# A helical minibinder against a bacterial superoxide dismutase

The binder covers a largely helical surface on superoxide dismutase from a Solirubrobacterales bacterium, together with a neighbouring loop and the edge of a strand. All structures and binding effects here are computed, not measured, and may be mistaken.

Target sequence: MAGASVKVLAILRPRGASDVRAAIASHAVEELRALWQLYSQGTVREMYSPGGPGAILILETESPATAEALLEQLPLLANHVMALELIELRPFAALRMLFAEAGRD

Starting binder, 72 residues: MSRRERLEDALLREFAGAMGALPNLEEKERYFADFIRRHRGNGELTEEQFEVVRAMFRDFRGIFLWEERQRQ

Backbone model:
Amino acid sequence: MAGASVKVLAILRPRGASDVRAAIASHAVEELRALWQLYSQGTVREMYSPGGPGAILILETESPATAEALLEQLPLLANHVMALELIELRPFAALRMLFAEAGRD
Amino acid sequence: MSRRERLEDALLREFAGAMGALPNLEEKERYFADFIRRHRGNGELTEEQFEVVRAMFRDFRGIFLWEERQRQ
């Protein structure tokens, strides 16, 4: 049904504390290609670097479980170089109050 | 994959490998500058691919600094 998708924040962080740059380097091109594929399909909507190892992604998928399944196929997650945290995002209550106020007149 | 696409992937893999292996920021910066100089003049990479290389350099610089902080 239209409007069934959810917005998901994905945070990729290093699983270990050392040798992460060598592991990232060995998967870098395949990781970029895989992320580009998800972006071009519209599944990943935004991608950000955290200024260190990892990535911050905004996705729109059917569910957080769908997002997890897709992201676990990324080379760095599949090879356990990175760990994944997912947070479902919903509109903040204060924003809804703003739209309710705007609509009264 | 075309021959040009395979060449482009090989160059990006070479760059990523150097970023992962080089021991300090000075060597990474020198390699980055030399890589750009070598490959811009011969048409092997598009301007968009040079932006990918610049982004990779920035990201690996950040990873290096993060690892240095872990040792403190």

Binder helix 1 meets target V29, E30 and R33, while helix 3 lies across target R21, I24, A25 and the loop around P53. Each step mutates the parent sequence, meaning the best design so far, and is compared with it.

## Helices 1 and 3 and the charged target surface

Step 1, D9→W/I63→V, ranks far worse. In the parent sequence, binder D9 forms a salt bridge with target R33, and I63 rests against target R21, I24 and P53. Tryptophan removes the charge and valine shortens the hydrophobic side chain. Either could matter, but the variant cannot be placed reliably on the target.

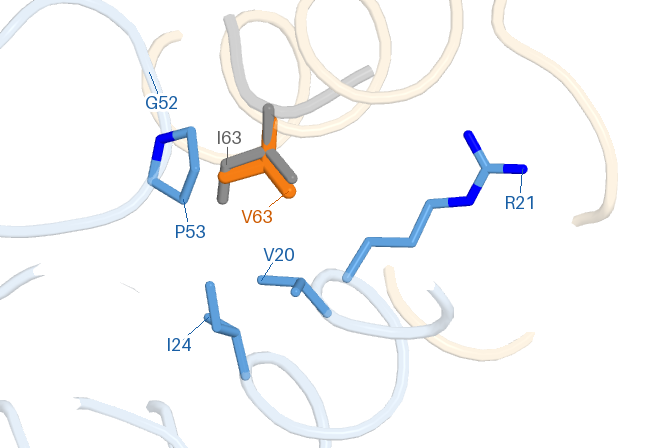
Binder I63→V near target R21, I24 and P53, with the old side chain gray, the new one orange and target residues blue. Throughout, dashed lines are the polar contacts of just the one model drawn; some don't hold up in repeat predictions, and the text doesn't count them.

With R37→E/D59→Y in step 2, predicted affinity falls. Binder position 37 has no lasting target contact in either form. Y59 trades the aspartate's hydrogen bond to target S49 for one to the G54 backbone, and leans on target P53. Meanwhile, binder W66 loses target A17 and V20, and E67 loses its hydrogen bond to the V20 backbone, which may outweigh the gain.

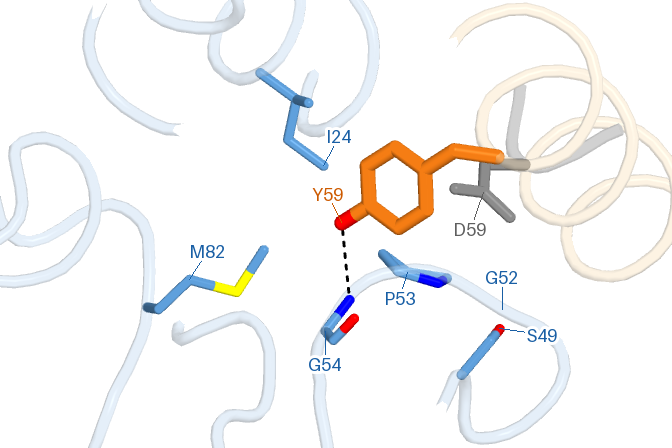
Binder D59→Y near target S49, P53 and G54.

Step 3 introduces G17→E/G43→P and ranks better, becoming the parent sequence. Binder E17 only grazes target A25, and P43 sits in a loop without steady target contact. Elsewhere, binder E8 gains a salt bridge to target R33 and D9 settles against target V29. Replacing flexible glycines may steady the fold, though neither mutation is tested alone.

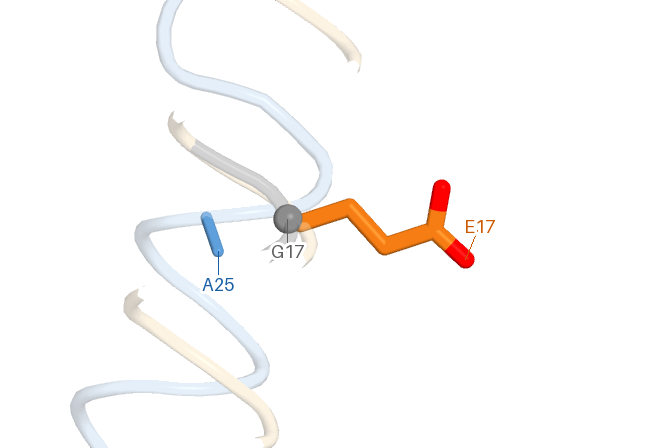
Binder G17→E beside target A25.

Predicted affinity drops sharply in step 4, R13→E/G20→R, and no dependable binding arrangement emerges. Binder R13 lies against target V29 and pairs with E30, so glutamate would replace attraction with repulsion. Binder G20 sits close to target R21, A22 and A25, where arginine could bring both crowding and a like charge.

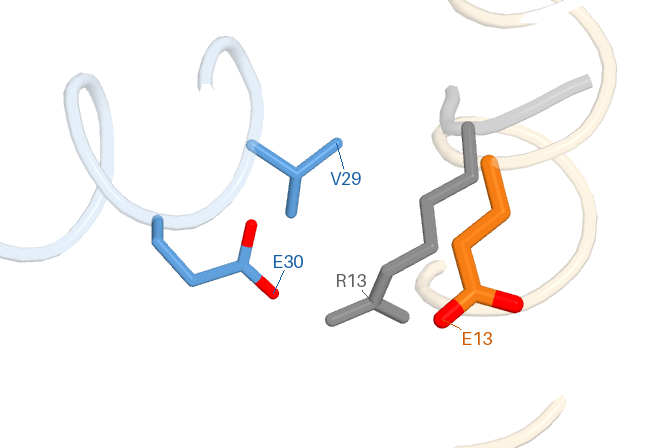
Binder R13→E, laid onto the parent's pose, near target V29 and E30.

Step 5, P23→S/M56→A/Q70→Y, also ranks far worse, leaving the docking uncertain. In the parent sequence, binder P23 has no steady target contact, M56 brushes target A28 and L32, and Q70 touches target A17. These modest contacts do not explain so large a decline.

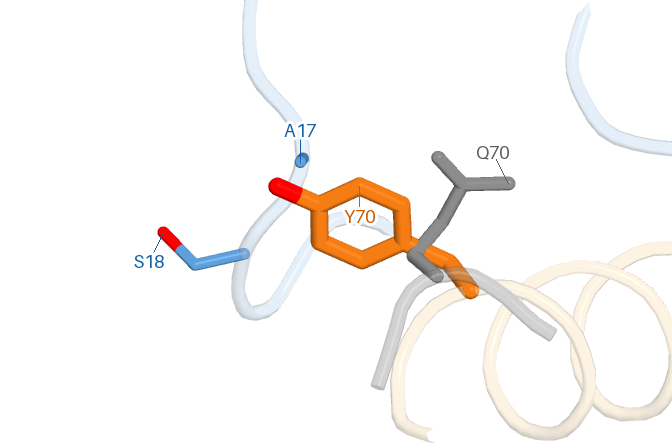
Binder Q70→Y, laid onto the parent's pose, near target A17 and S18.

For D9→F/A16→S/W66→L in step 6, predicted affinity falls steeply and the complex is poorly defined. The mutations remove binder D9's charge pairing with target R33 and put a polar group where binder A16 meets target A25. They also shrink the W66 ring that covers target P14, A17, V20 and P53. Any of the three could contribute.

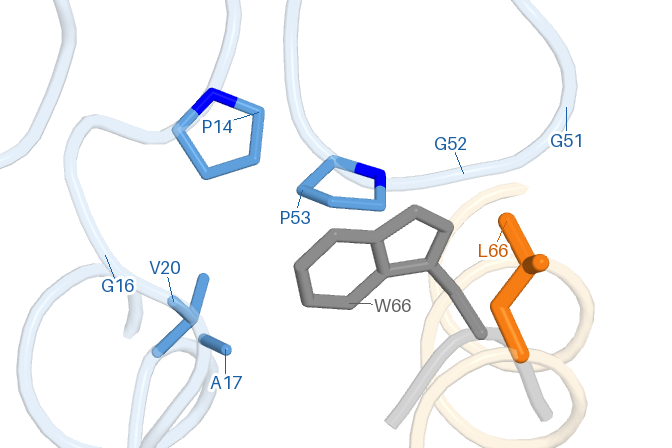
Binder W66→L, laid onto the parent's pose, near target P14, A17, V20 and P53.

## Around target R21 and the P53 loop

Step 7, E17→Y/G20→W/F64→Q, ranks far worse and yields no trustworthy placement. Binder E17 only skims target A25, but F64 lies against target R21, and glutamine gives up that aromatic face. Tryptophan at binder position 20, like arginine earlier, probably needs more room than the target helix leaves.

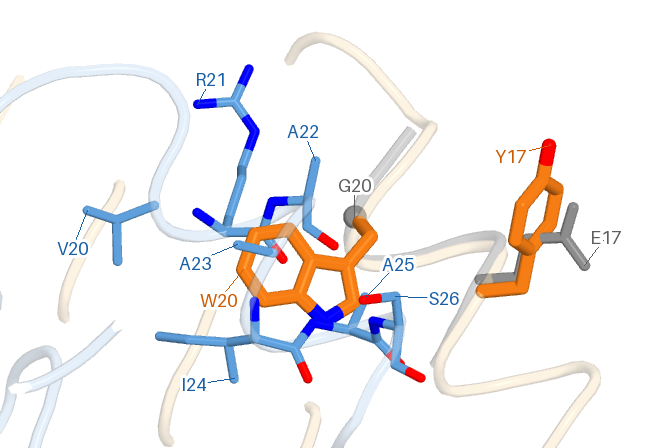
Binder G20→W and E17→Y, laid onto the parent's pose, along target V20 to S26.

In step 8, K28→A/D59→Y raises predicted affinity, and both mutations are carried forward. Alanine removes a binder positive charge near target R21, and the backbones of binder M19 and L22 now hydrogen-bond to that arginine. Y59 replaces a faint contact with target S49 by a hydrogen bond to the G54 backbone. Binder D9 loses target V29, and E67 loses target V20.

Relief of repulsion is a plausible explanation. Since D59→Y also appears in step 2, with a different companion and parent, the tyrosine cannot be credited by itself.

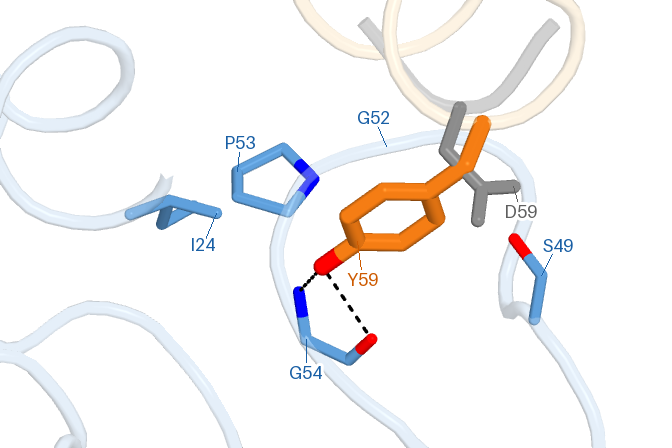
Binder D59→Y near target I24, S49, P53 and G54.

D9→V/F60→V, step 9, ranks far worse, with no reliable fit to the target. Binder D9 again gives up the charge that pairs with target R33. F60 spans target R21, I24 and A25, a patch that valine is probably too short to cover.

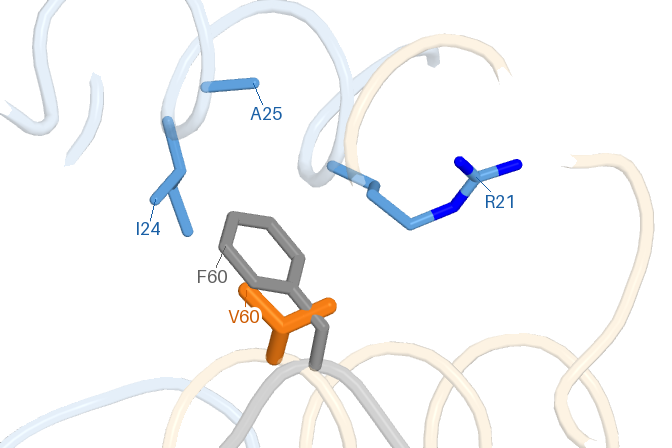
Binder F60→V near target R21, I24 and A25.

## The interface margins and the binder's outer positions

Step 10, R13→V/Q70→I, leaves predicted affinity about unchanged, so the parent sequence stays. Binder V13 keeps the contact with target V29 but loses the salt bridge to E30, while I70 makes only a glancing contact with target A17. The salt bridge therefore looks dispensable here.

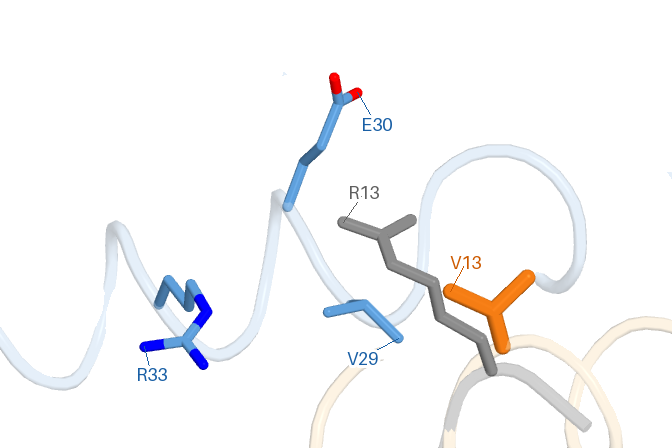
Binder R13→V near target V29, E30 and R33.

Step 11, E26→R/Q49→F/A55→S, ranks better and supplies the new parent sequence. None of these binder positions holds a steady target contact before or after. Binder L12 does gain a contact with target V29, suggesting an indirect adjustment, but the contacts do not reveal which mutation is responsible.

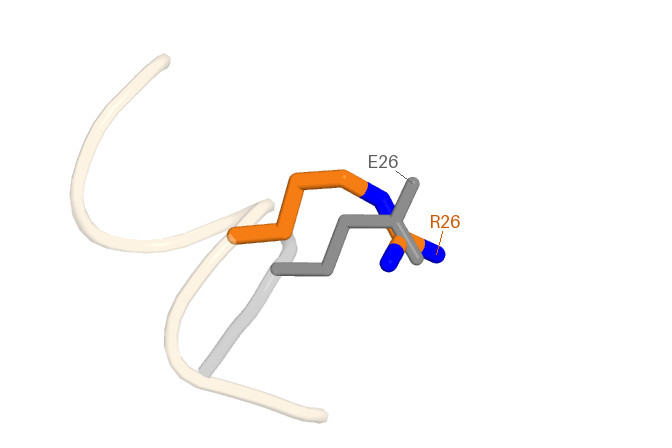
Binder E26→R, with no target residue close enough to draw.

With R13→Q/F64→H in step 12, the design ranks about level and is not adopted. Binder Q13 gives up both the attraction to target E30 and the repulsion from nearby R33. It still touches target V29 and hydrogen-bonds to the backbones of A25, S26 and V29. Binder H64 keeps a flat ring against target R21. Binder D9 regains target V29 as L12 loses it, and I63 loses target I24, so the changes may roughly cancel.

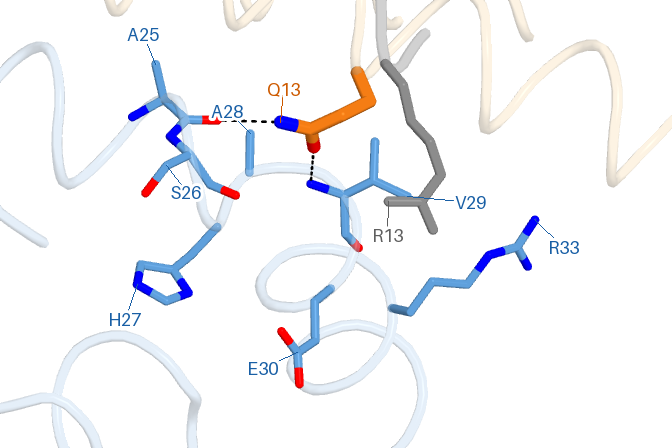
Binder R13→Q near target A25, S26, V29, E30 and R33.

## Helix 3 and its neighbours

Predicted affinity falls a long way with F60→I/G62→S in step 13. Binder I60 still reaches target R21 but no longer I24 or A25. S62 adds a faint contact with target S49 to the glycine's light contacts with G51 and G52, and binder W66 picks up target V20. As with valine, lost coverage at position 60 is a likely cause, although serine may also crowd the loop.

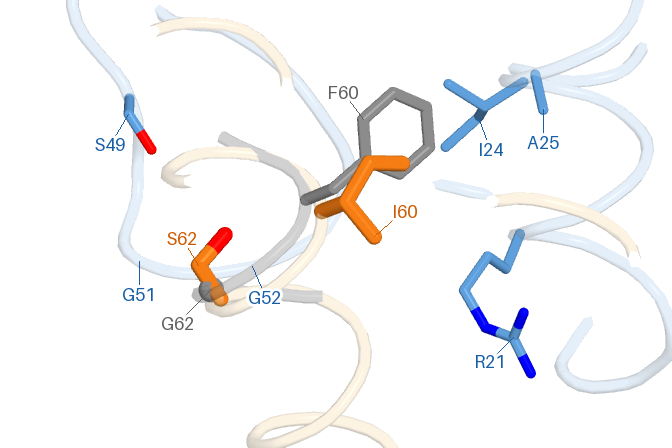
Binder F60→I and G62→S near target R21, I24, A25, S49, G51 and G52.

Step 14, L22→S/F64→L, ranks far worse, and its binding position is unresolved. Both original binder residues engage target R21, L22 through its backbone and F64 through its ring. Serine retains the backbone groups but could loosen the loop. Leucine, like glutamine and unlike histidine, offers the arginine no aromatic face.

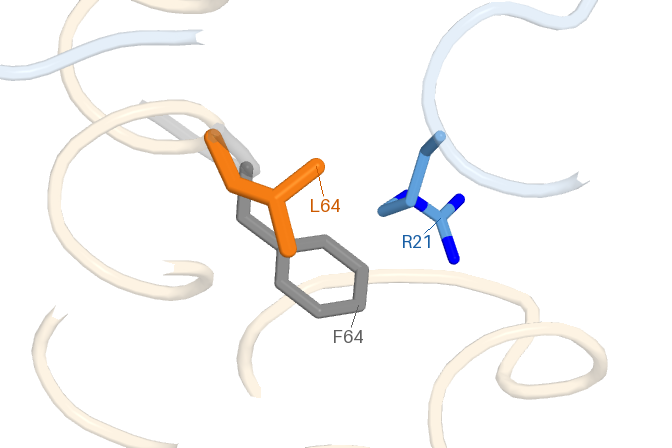
Binder F64→L, laid onto the parent's pose, beside target R21.

In step 15, V52→I/I63→F lowers predicted affinity greatly. Binder position 52 remains in slight contact with target L32, while F63 adds target V20 to the isoleucine's partners R21, I24 and P53. However, binder L12 loses target V29, and Y59 loses its hydrogen bond to target G54. The larger ring may shift the binder at the expense of other contacts.

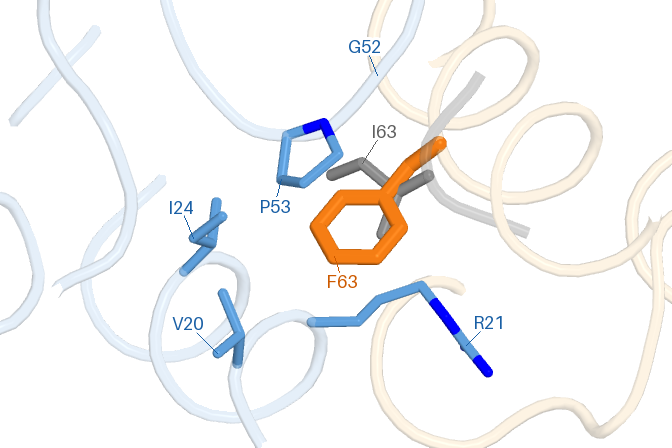
Binder I63→F near target V20, R21, I24 and P53.

Step 16, E17→Q/F32→Y/R38→E, ranks about the same, and the parent sequence is retained. None of these binder positions makes a steady target contact in either form, consistent with the lack of effect.

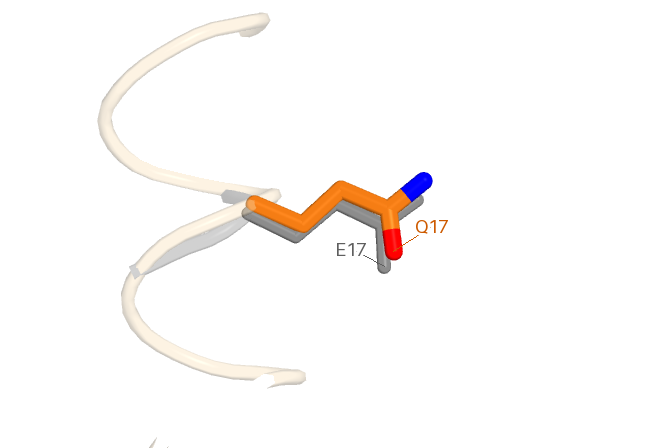
Binder E17→Q, with no target residue close enough to draw.

## What the target asks of a binder

The best design comes from step 11 and carries G17→E/E26→R/K28→A/G43→P/Q49→F/A55→S/D59→Y. It ranks far better than the start, and its interface is modelled with confidence.

Final sequence: MSRRERLEDALLREFAEAMGALPNLREAERYFADFIRRHRGNPELTEEFFEVVRSMFRYFRGIFLWEERQRQ

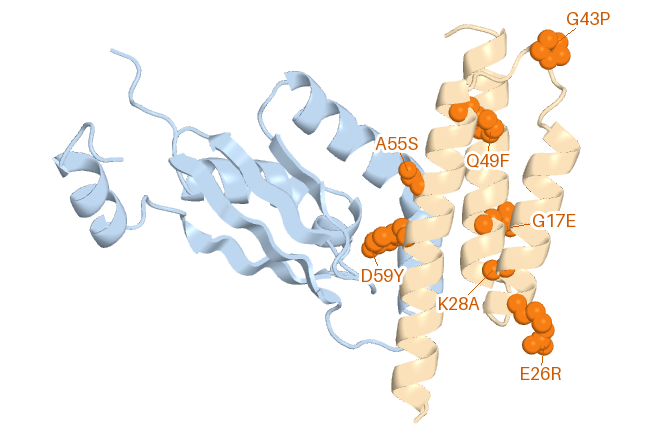
The final complex, with the target pale blue, the binder pale orange and side chains that differ from the start as orange spheres.

Every step combines mutations, so preferences at single positions remain inferences. The predictions favor a binder that surrounds target R21, with backbone hydrogen bonds from binder M19, G20 and L22, a salt bridge from E67, and an aromatic ring at position 64. They favor keeping binder position 20 small and position 28 free of positive charge.

Along binder helix 3, the preferred pattern is phenylalanine at 60 over target I24 and A25, isoleucine at 63 between target I24 and P53, and tryptophan at 66 against target G52 and P53. Tyrosine at 59 can reach the target G54 backbone. On helix 1, the predictions favor aspartate at 9 opposite target R33, with L12 and residue 13 covering target V29. Position 13 accepts arginine, valine or glutamine.

The changes to avoid, by these predictions, are glutamate facing target E30, bulk at binder position 20, a hydrophobic replacement for D9, resizing I63, and non-aromatic side chains at 60, 64 or 66.